# Antibody Fv designs against small ribosomal subunit protein uS8

Target, bacterial small ribosomal subunit protein uS8: MPMTDPIADLLVRIQSGSHRGFEKIDVPASRMKVGLVRILKAEGFIANYKVMEDARKHPSIRIYLKYAGVRQEVIQGVRRISKPGLRIYRPYGAFSKRGDAGAVTIVSTPKGLLTDRQAFQAKVGGELLCQVW

Starting Fv, with the heavy chain (HC) and light chain (LC) each numbered sequentially: VH: EVQLQESGPSLVKPSQTLSLTCSVTGDSFEYYDWSWIRKFPGNKLEYMGYIDVEGDTYYHPSLKSRISITRDTSKNQYYLQLNSVTTEDTATYYCARRQLQYWGQGTSVTVSS VL: DIVLTQSPATLSVTPGDSVSLSCRASQSVKDDLHWYQQKSHESPRLLIKYTDERLSGIPSRFSGSGSGTDFTLSINSVETEDFGMYFCQQDRSEPPTFGGGTKLEIK

Structure prediction before any mutation:
């Protein structure tokens, strides 16, 4: 069954893998998922990612999970904001220069996927995809 | 099937800029990062850098002051520019998809007076 | 940077011999260690990814093992087509790095 919300599925897989203490997880790639994972790496929530072919030569993302110490996960929580049936948009003025403390909101903008802080600095609004803390 | 092909000059004079092109077929810049690697005389391989899906680049620290990797997604090409070359930059240059399963044929570049 | 040290530098063998090539990392790369073959005038060919995962089309006489800092590429019953250079490569840490290579040559 194709998932009804691939972004929500990605977030759940990352959070579940972190709770279980996995070193890495593999998920089917999409343009949106690669963009999200790239931001998660840049913001320090995951250790790394690689895009590679799976056994059927389809693109797959290998996500290397990050821990703050022995048995201590970096990702404390995830939240899907926009859903396929209910999209949430905000202008750049709704964001702050410093962002939310300890949390990152990922925004789909005309300039690509940005964090809430980046969207504020670039003076663009967009669709709120998710939040990670 | 992914295919990569390097093109550019085989001879460059010291202090000039080395410019190479990688033409990619059978894939797009949608999912993968794209790399440049070189092999020196004596069989030493060096990972030079890559360009990611958003056009951001990562460079080997020893090259960071002189290297530029760019792309043209409409032509399905990406490029290497290495400034201020010396004879120590003589090598075979390869383009490759970042996880290094698909490589170009390689192009031999000599830096000489 | 993670330094990969390959030994021996040259390995001279007769077809039919079994060989092991060593790769040692200066710090743990866990299982993110990959093996390449390069024959004269060819580009590198990925043989084994993630320590022990043989790519499709690679003969079963090739196998990889190890973990952390110590890795081995084994070739059971070398064939004449196997002569050439072998490199290990890690991509656990940026920048990705290569070992210095082992030349497998006919005795």
């Amino acid at each position: 069954m194709p998932m009804t919300d691939p972004i929500a599925d990605l977030l759940v897989r990352i959070q579940s893998g972190s709770h279980r203490g996995f070193e890495k997880i593999d998920v089917p790639a999409s343009r949106m998922k690669v963009g999200l994972v790239r931001i998660l790496k840049a913001e320090g929530f995951i250790a790394n990612y690689k895009v590679m072919e799976d056994a059927r030569k389809h693109p797959s993302i290998r996500i290397y999970l990050k821990y703050a110490g022995v048995r201590q996960e970096v990702i404390q929580g995830v939240r899907r904001i926009s859903k396929p049936g209910l999209r949430i948009y905000r202008p750049y003025g709704a964001f702050s220069k410093r962002g939310d403390a300890g949390a990152v909101t990922i925004v789909s903008t005309p300039k690509g996927l940005l964090t809430d802080r980046q969207a504020f600095q670039a003076k663009v609004g967009g669709e709120l995809l998710c939040q990670v803390w | 099937e992914v295919q990569l092909q390097e093109s550019g000059p085989s001879l460059v004079k010291p202090s000039q800029t080395l410019s190479l092109t990688c033409s990619v077929t059978g894939d797009s810049f949608e999912y993968y990062d794209w790399s440049w690697i070189r092999k020196f005389p004596g069989n030493k391989l060096e990972y030079m850098g890559y360009i990611d899906v958003e056009g951001d680049t990562y460079y080997h620290p020893s090259l960071k002051s002189r290297i530029s990797i760019t792309r043209d997604t409409s032509k399905n090409q990406y490029y290497l520019q290495l400034n201020s070359v010396t004879t120590e930059d003589t090598a075979t240059y390869y383009c490759a998809r970042r996880q290094l399963q698909y490589w170009g044929q390689g192009t031999s570049v000599t830096v000489s007076s | 940077d993670i330094v990969l040290t390959q030994s021996p530098a040259t390995l001279s063998v007769t077809p039919g011999d079994s060989v092991s090539l060593s790769c040692r990392a200066s710090q743990s790369v866990k299982d993110d260690l990959h093996w390449y073959q390069q024959k004269s005038h060819e580009s590198p060919r990925l043989l084994i990814k993630y320590t022990d995962e043989r790519l499709s089309g690679i003969p079963s006489r090739f196998s990889g093992s190890g973990s952390g800092t110590d890795f081995t590429l084994s070739i059971n019953s070398v064939e004449t087509e196997d002569f050439g250079m072998y490199f290990c490569q890690q991509d656990r840490s940026e920048p990705p790095t290569f070992g210095g290579g082992t030349k497998l040559e006919i005795k």

All structures and outcomes were computed rather than measured, each effect coming from a comparison of predicted interfaces.

## Design 1: LC D32S

The calculation strongly disfavored LC D32S, in CDR-L1. LC Asp32 had formed a salt bridge with target Lys50 and a hydrogen bond with target Tyr64. With serine, the Fv could not be placed reliably. The short, neutral side chain probably could not replace that charge pairing, and the starting Fv remained the working design.

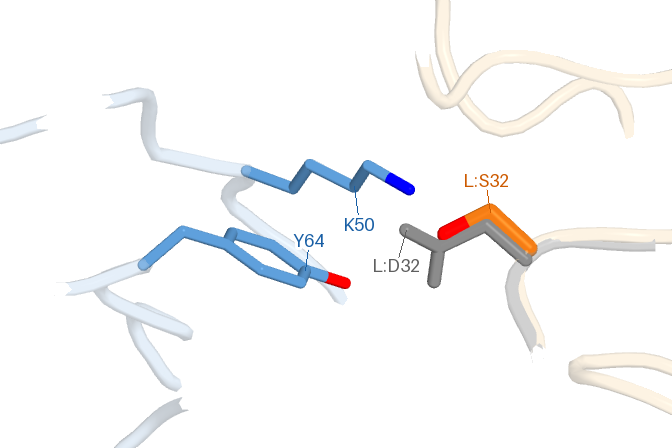
LC D32S overlaid on the earlier pose beside target Lys50 and Tyr64, with the old side chain gray, the new one orange and target residues blue. These views use one predicted model apiece and draw its polar contacts as dashes; some don't hold up in repeat predictions, and the text doesn't count them.

## Design 2: HC V53N

HC V53N, in CDR-H2, was heavily disfavored and was dropped. HC Val53 had rested against Val34 on a target helix, and the variant had no dependable pose. Trading a hydrophobic contact for a polar amide may have cost more than the starting interface could absorb.

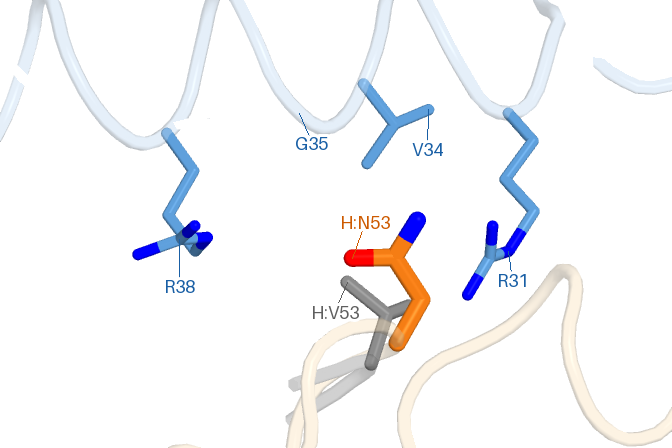
HC V53N with target Arg31, Val34, Gly35 and Arg38.

## Design 3: LC Y50R

The CDR-L2 change LC Y50R was disfavored by a wide margin. LC Tyr50 had lain against target Met52 and Arg62, whereas arginine left the binding mode uncertain. A long, positive side chain beside target Arg62 was plausibly repelled, and the tyrosine stayed.

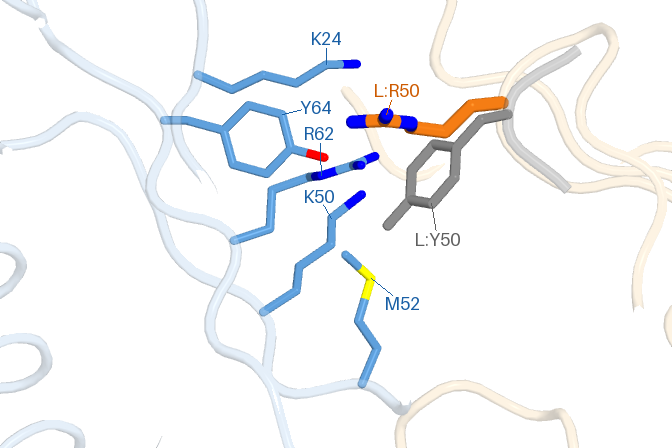
LC Y50R overlaid on the earlier pose, with target Lys24, Lys50, Met52, Arg62 and Tyr64.

## Design 4: HC Y102R

The calculation favored HC Y102R, in CDR-H3, and it entered the working design. The tyrosine had touched and hydrogen-bonded to target Glu53; arginine formed a salt bridge with it instead. HC Gln99 and HC Gln101 also gained hydrogen bonds to the target backbone at Val51 and Glu53, respectively. These polar gains may have outweighed the packing lost on target Ser30, Val34 and Met52.

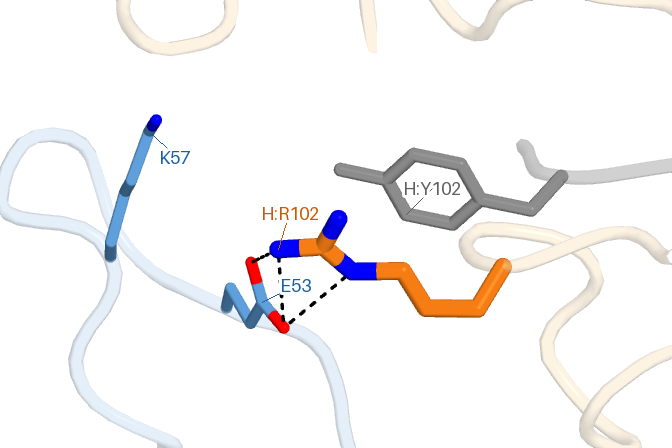
HC Y102R with target Glu53 and Lys57.

## Design 5: LC R92W

LC R92W, in CDR-L3, was strongly favored and was carried forward. The arginine had made a salt bridge with target Glu23. Tryptophan instead settled against target Asn48 and Tyr64, with a backbone hydrogen bond to Asn48. A broad ring covering this strand surface was probably worth more than a flexible charge pair. Elsewhere, HC Tyr32 regained target Met52, and HC Arg98 was no longer near the like-charged target Lys41.

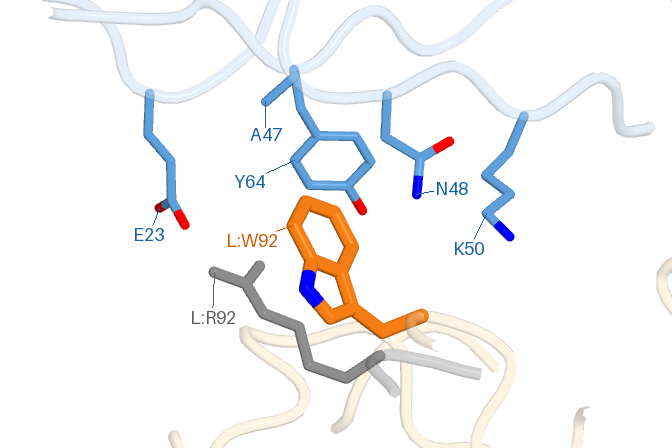
LC R92W with target Glu23, Ala47, Asn48, Lys50 and Tyr64.

## Design 6: LC D91T

At the neighboring position, LC D91T was sharply disfavored and was not kept. Threonine preserved the backbone hydrogen bond to target Lys50 but lost the aspartate's salt bridge to it. Some packing on target Met52 and Arg62 also disappeared. Because the backbone bond survived, the negative charge appeared to be what mattered.

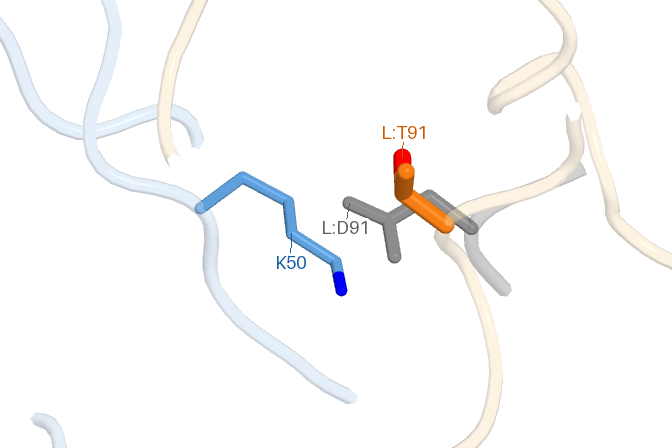
LC D91T with target Lys50.

## Design 7: HC Y32Q and HC E54S

Together, HC Y32Q and HC E54S were disfavored, leaving the working design unchanged. HC Tyr32, in CDR-H1, had covered target Val51, Met52 and Pro59, while HC Glu54, in CDR-H2, had leaned on target Arg38. Neither replacement held a consistent contact, and HC Asp52 and HC Asp56 lost their salt bridges to target Arg38. The cost could have come from the hydrophobic patch, the charged site or both.

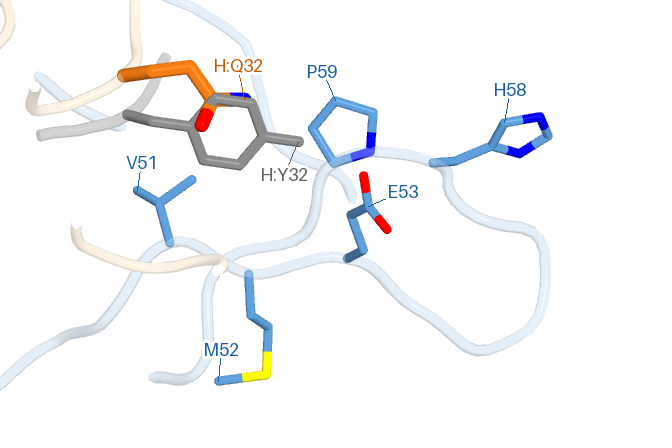
HC Y32Q with target Val51, Met52, Glu53, His58 and Pro59.

## Design 8: HC Y31G and LC D32E

Pairing HC Y31G with LC D32E was strongly disfavored, and neither was retained. HC Tyr31 had contacted target Ala29, Ser30 and Pro59, and LC Asp32 had paired with target Lys50. No reliable complex emerged for the variant. Glycine removed a packing side chain and the longer glutamate may have misplaced the charge, but their effects could not be separated.

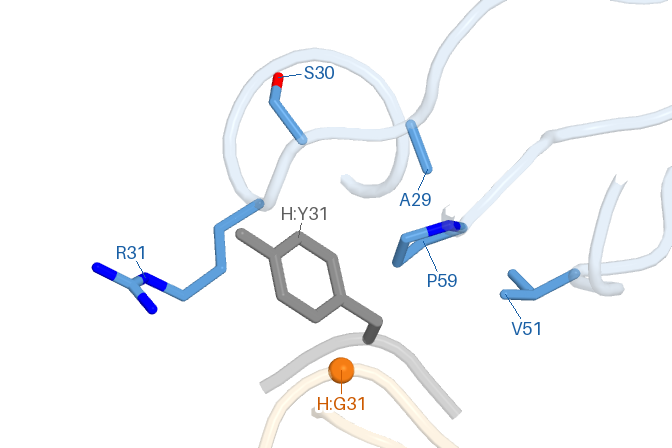
HC Y31G with target Ala29, Ser30, Arg31, Val51 and Pro59.

## Design 9: LC D91S and LC W92K

The calculation heavily disfavored LC D91S with LC W92K, so the working design stood. The changes removed both an acid paired with target Lys50 and the ring lying on target Asn48 and Tyr64, and the pose became uncertain. Either loss, or the new positive charge near target Lys50, might have been responsible.

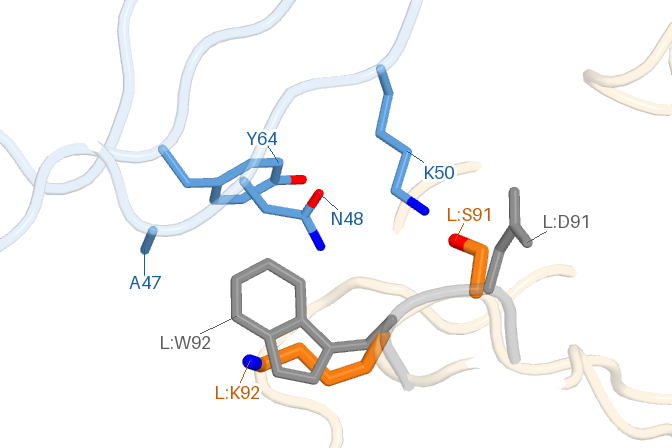
LC W92K and LC D91S overlaid on the earlier pose, with target Ala47, Asn48, Lys50 and Tyr64.

## Design 10: HC Y32F

HC Y32F was essentially neutral in the calculation and was not adopted. Phenylalanine covered target Val51, Met52 and Pro59 just as tyrosine had. This suggested that the ring did the work on this nonpolar patch and the hydroxyl added little.

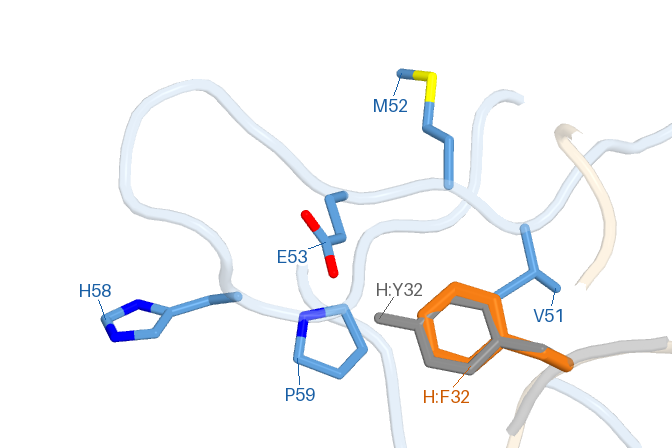
HC Y32F with target Val51, Met52, Glu53, His58 and Pro59.

## Design 11: HC V53N and HC R102Y

HC V53N combined with the reversion HC R102Y was favored, and both entered the working design. HC Asn53 hydrogen-bonded to target Arg38 in place of valine's contact with target Val34, while HC Glu54 and HC Asp56 let go of that arginine. HC Arg102 had paired with target Glu53 but also sat near the positive target Lys57. Tyrosine restored the hydrogen bond and packing on Glu53 without that possible repulsion.

Neither change could be credited alone. However, this sequence differed from Design 2 only by LC Trp92, which suggested that the tryptophan anchored the Fv well enough to accommodate HC Asn53.

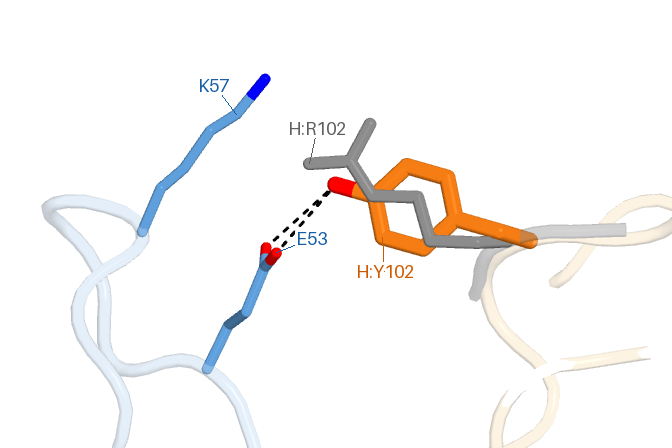
HC R102Y with target Glu53 and Lys57.

## Design 12: HC Y31V and LC Y50S

The calculation favored HC Y31V with LC Y50S, and the pair was carried forward. HC Val31 kept tyrosine's contacts with target Ser30 and Pro59, gave up Ala29, and reached Val34 and Val51, a nonpolar surface that seemed to suit a compact, branched residue. LC Ser50 exchanged packing on target Lys50, Met52 and Arg62 for a hydrogen bond to Arg62. Unlike the arginine of Design 3, it brought no positive charge. HC Gln99 and LC Asp32 also gained packing against target Lys50. How the benefit divided between the changes was unresolved.

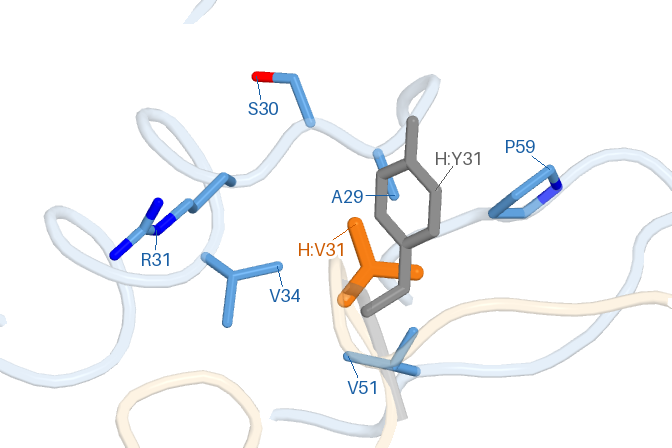
HC Y31V with target Ala29, Ser30, Arg31, Val34, Val51 and Pro59.

## Design 13: HC V31Y and LC W92R

The reversions HC V31Y and LC W92R were strongly disfavored and were discarded. They removed the valine lodged against target Val34 and Val51 and the ring on target Asn48 and Tyr64, and no trustworthy pose remained. Design 5 pointed to the tryptophan as a likely major loss, although this pair did not isolate it.

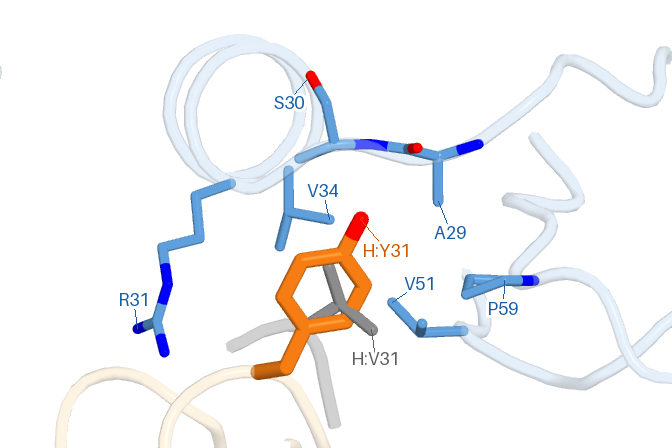
HC V31Y with target Ala29, Ser30, Arg31, Val34, Val51 and Pro59.

## Design 14: HC Y32W and HC N53K

HC Y32W together with HC N53K was disfavored, and the working design was kept. HC Trp32 held the same hydrophobic patch as tyrosine and also touched target Glu53. HC Lys53 gave up the hydrogen bond to target Arg38 for one to the backbone of target Arg31, lying against that residue and Val34. This brought positive charges together, and HC Glu54 lost its packing on target Arg31. Repulsion was a plausible cause, though the larger ring could also have contributed.

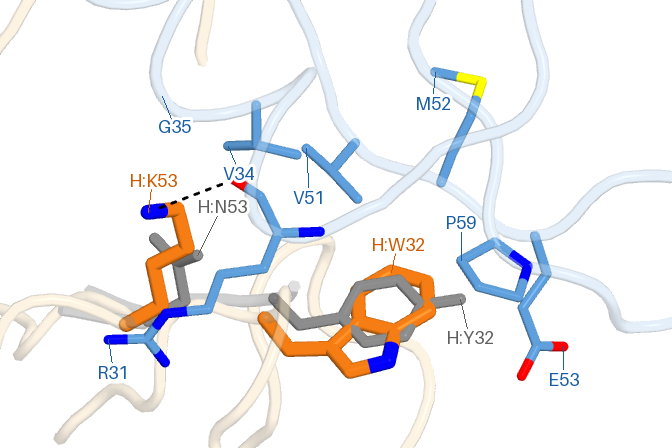
HC Y32W and HC N53K with target Arg31, Val34, Gly35, Val51, Met52, Glu53 and Pro59.

## Design 15: HC E30K

The calculation was largely indifferent to HC E30K, in CDR-H1, and the glutamate stayed. Both side chains only grazed target Arg31, probably too loosely for the charge reversal to matter.

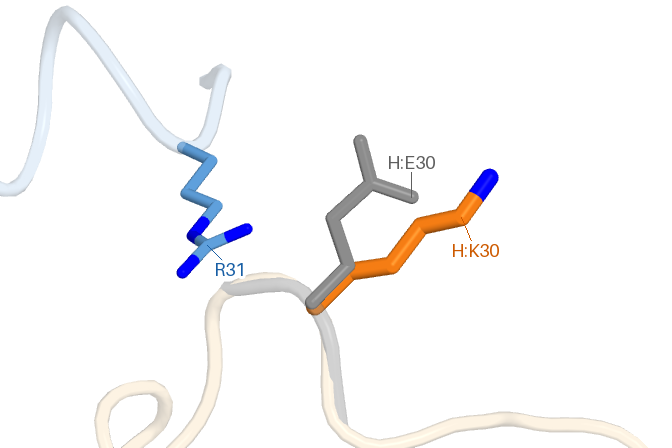
HC E30K with target Arg31.

## The final design and what the predictions favor

Design 12 was the best overall, strongly favored over the starting Fv and with a confidently predicted interface. It carried HC Y31V, HC V53N, LC Y50S and LC R92W.

Final sequence: VH: EVQLQESGPSLVKPSQTLSLTCSVTGDSFEVYDWSWIRKFPGNKLEYMGYIDNEGDTYYHPSLKSRISITRDTSKNQYYLQLNSVTTEDTATYYCARRQLQYWGQGTSVTVSS VL: DIVLTQSPATLSVTPGDSVSLSCRASQSVKDDLHWYQQKSHESPRLLIKSTDERLSGIPSRFSGSGSGTDFTLSINSVETEDFGMYFCQQDWSEPPTFGGGTKLEIK

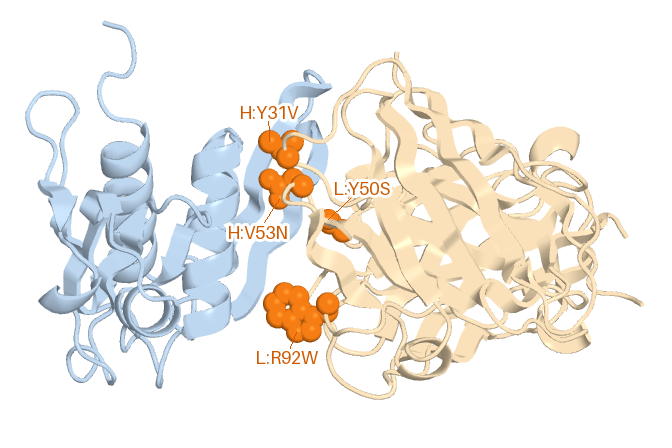
The whole final complex, with the target pale blue, the Fv pale orange and side chains that differ from the start shown as orange spheres.

On the light chain, the predictions favored aspartates at LC 32 and LC 91 to pair with target Lys50, and tryptophan at LC 92 to cover target Asn48 and Tyr64. On the heavy chain, they favored tyrosine or phenylalanine at HC 32 over target Val51, Met52 and Pro59. A compact valine at HC 31 and a small, hydrogen-bonding serine at LC 50 were favored as a pair.

Around this core, target Glu53 accepted tyrosine or arginine at HC 102, alongside HC Arg97. Target Arg38 was met by HC Asp52 and HC Asn53, although that asparagine appeared in favored designs only when LC Trp92 was present. Charge at HC 30 mattered little.

The predictions argued against neutralizing either aspartate at target Lys50, giving up LC Trp92, or placing arginine at LC 50 near target Arg62. On the weaker evidence of paired changes, they also argued against glycine at HC 31, glutamine at HC 32 and lysine at HC 53.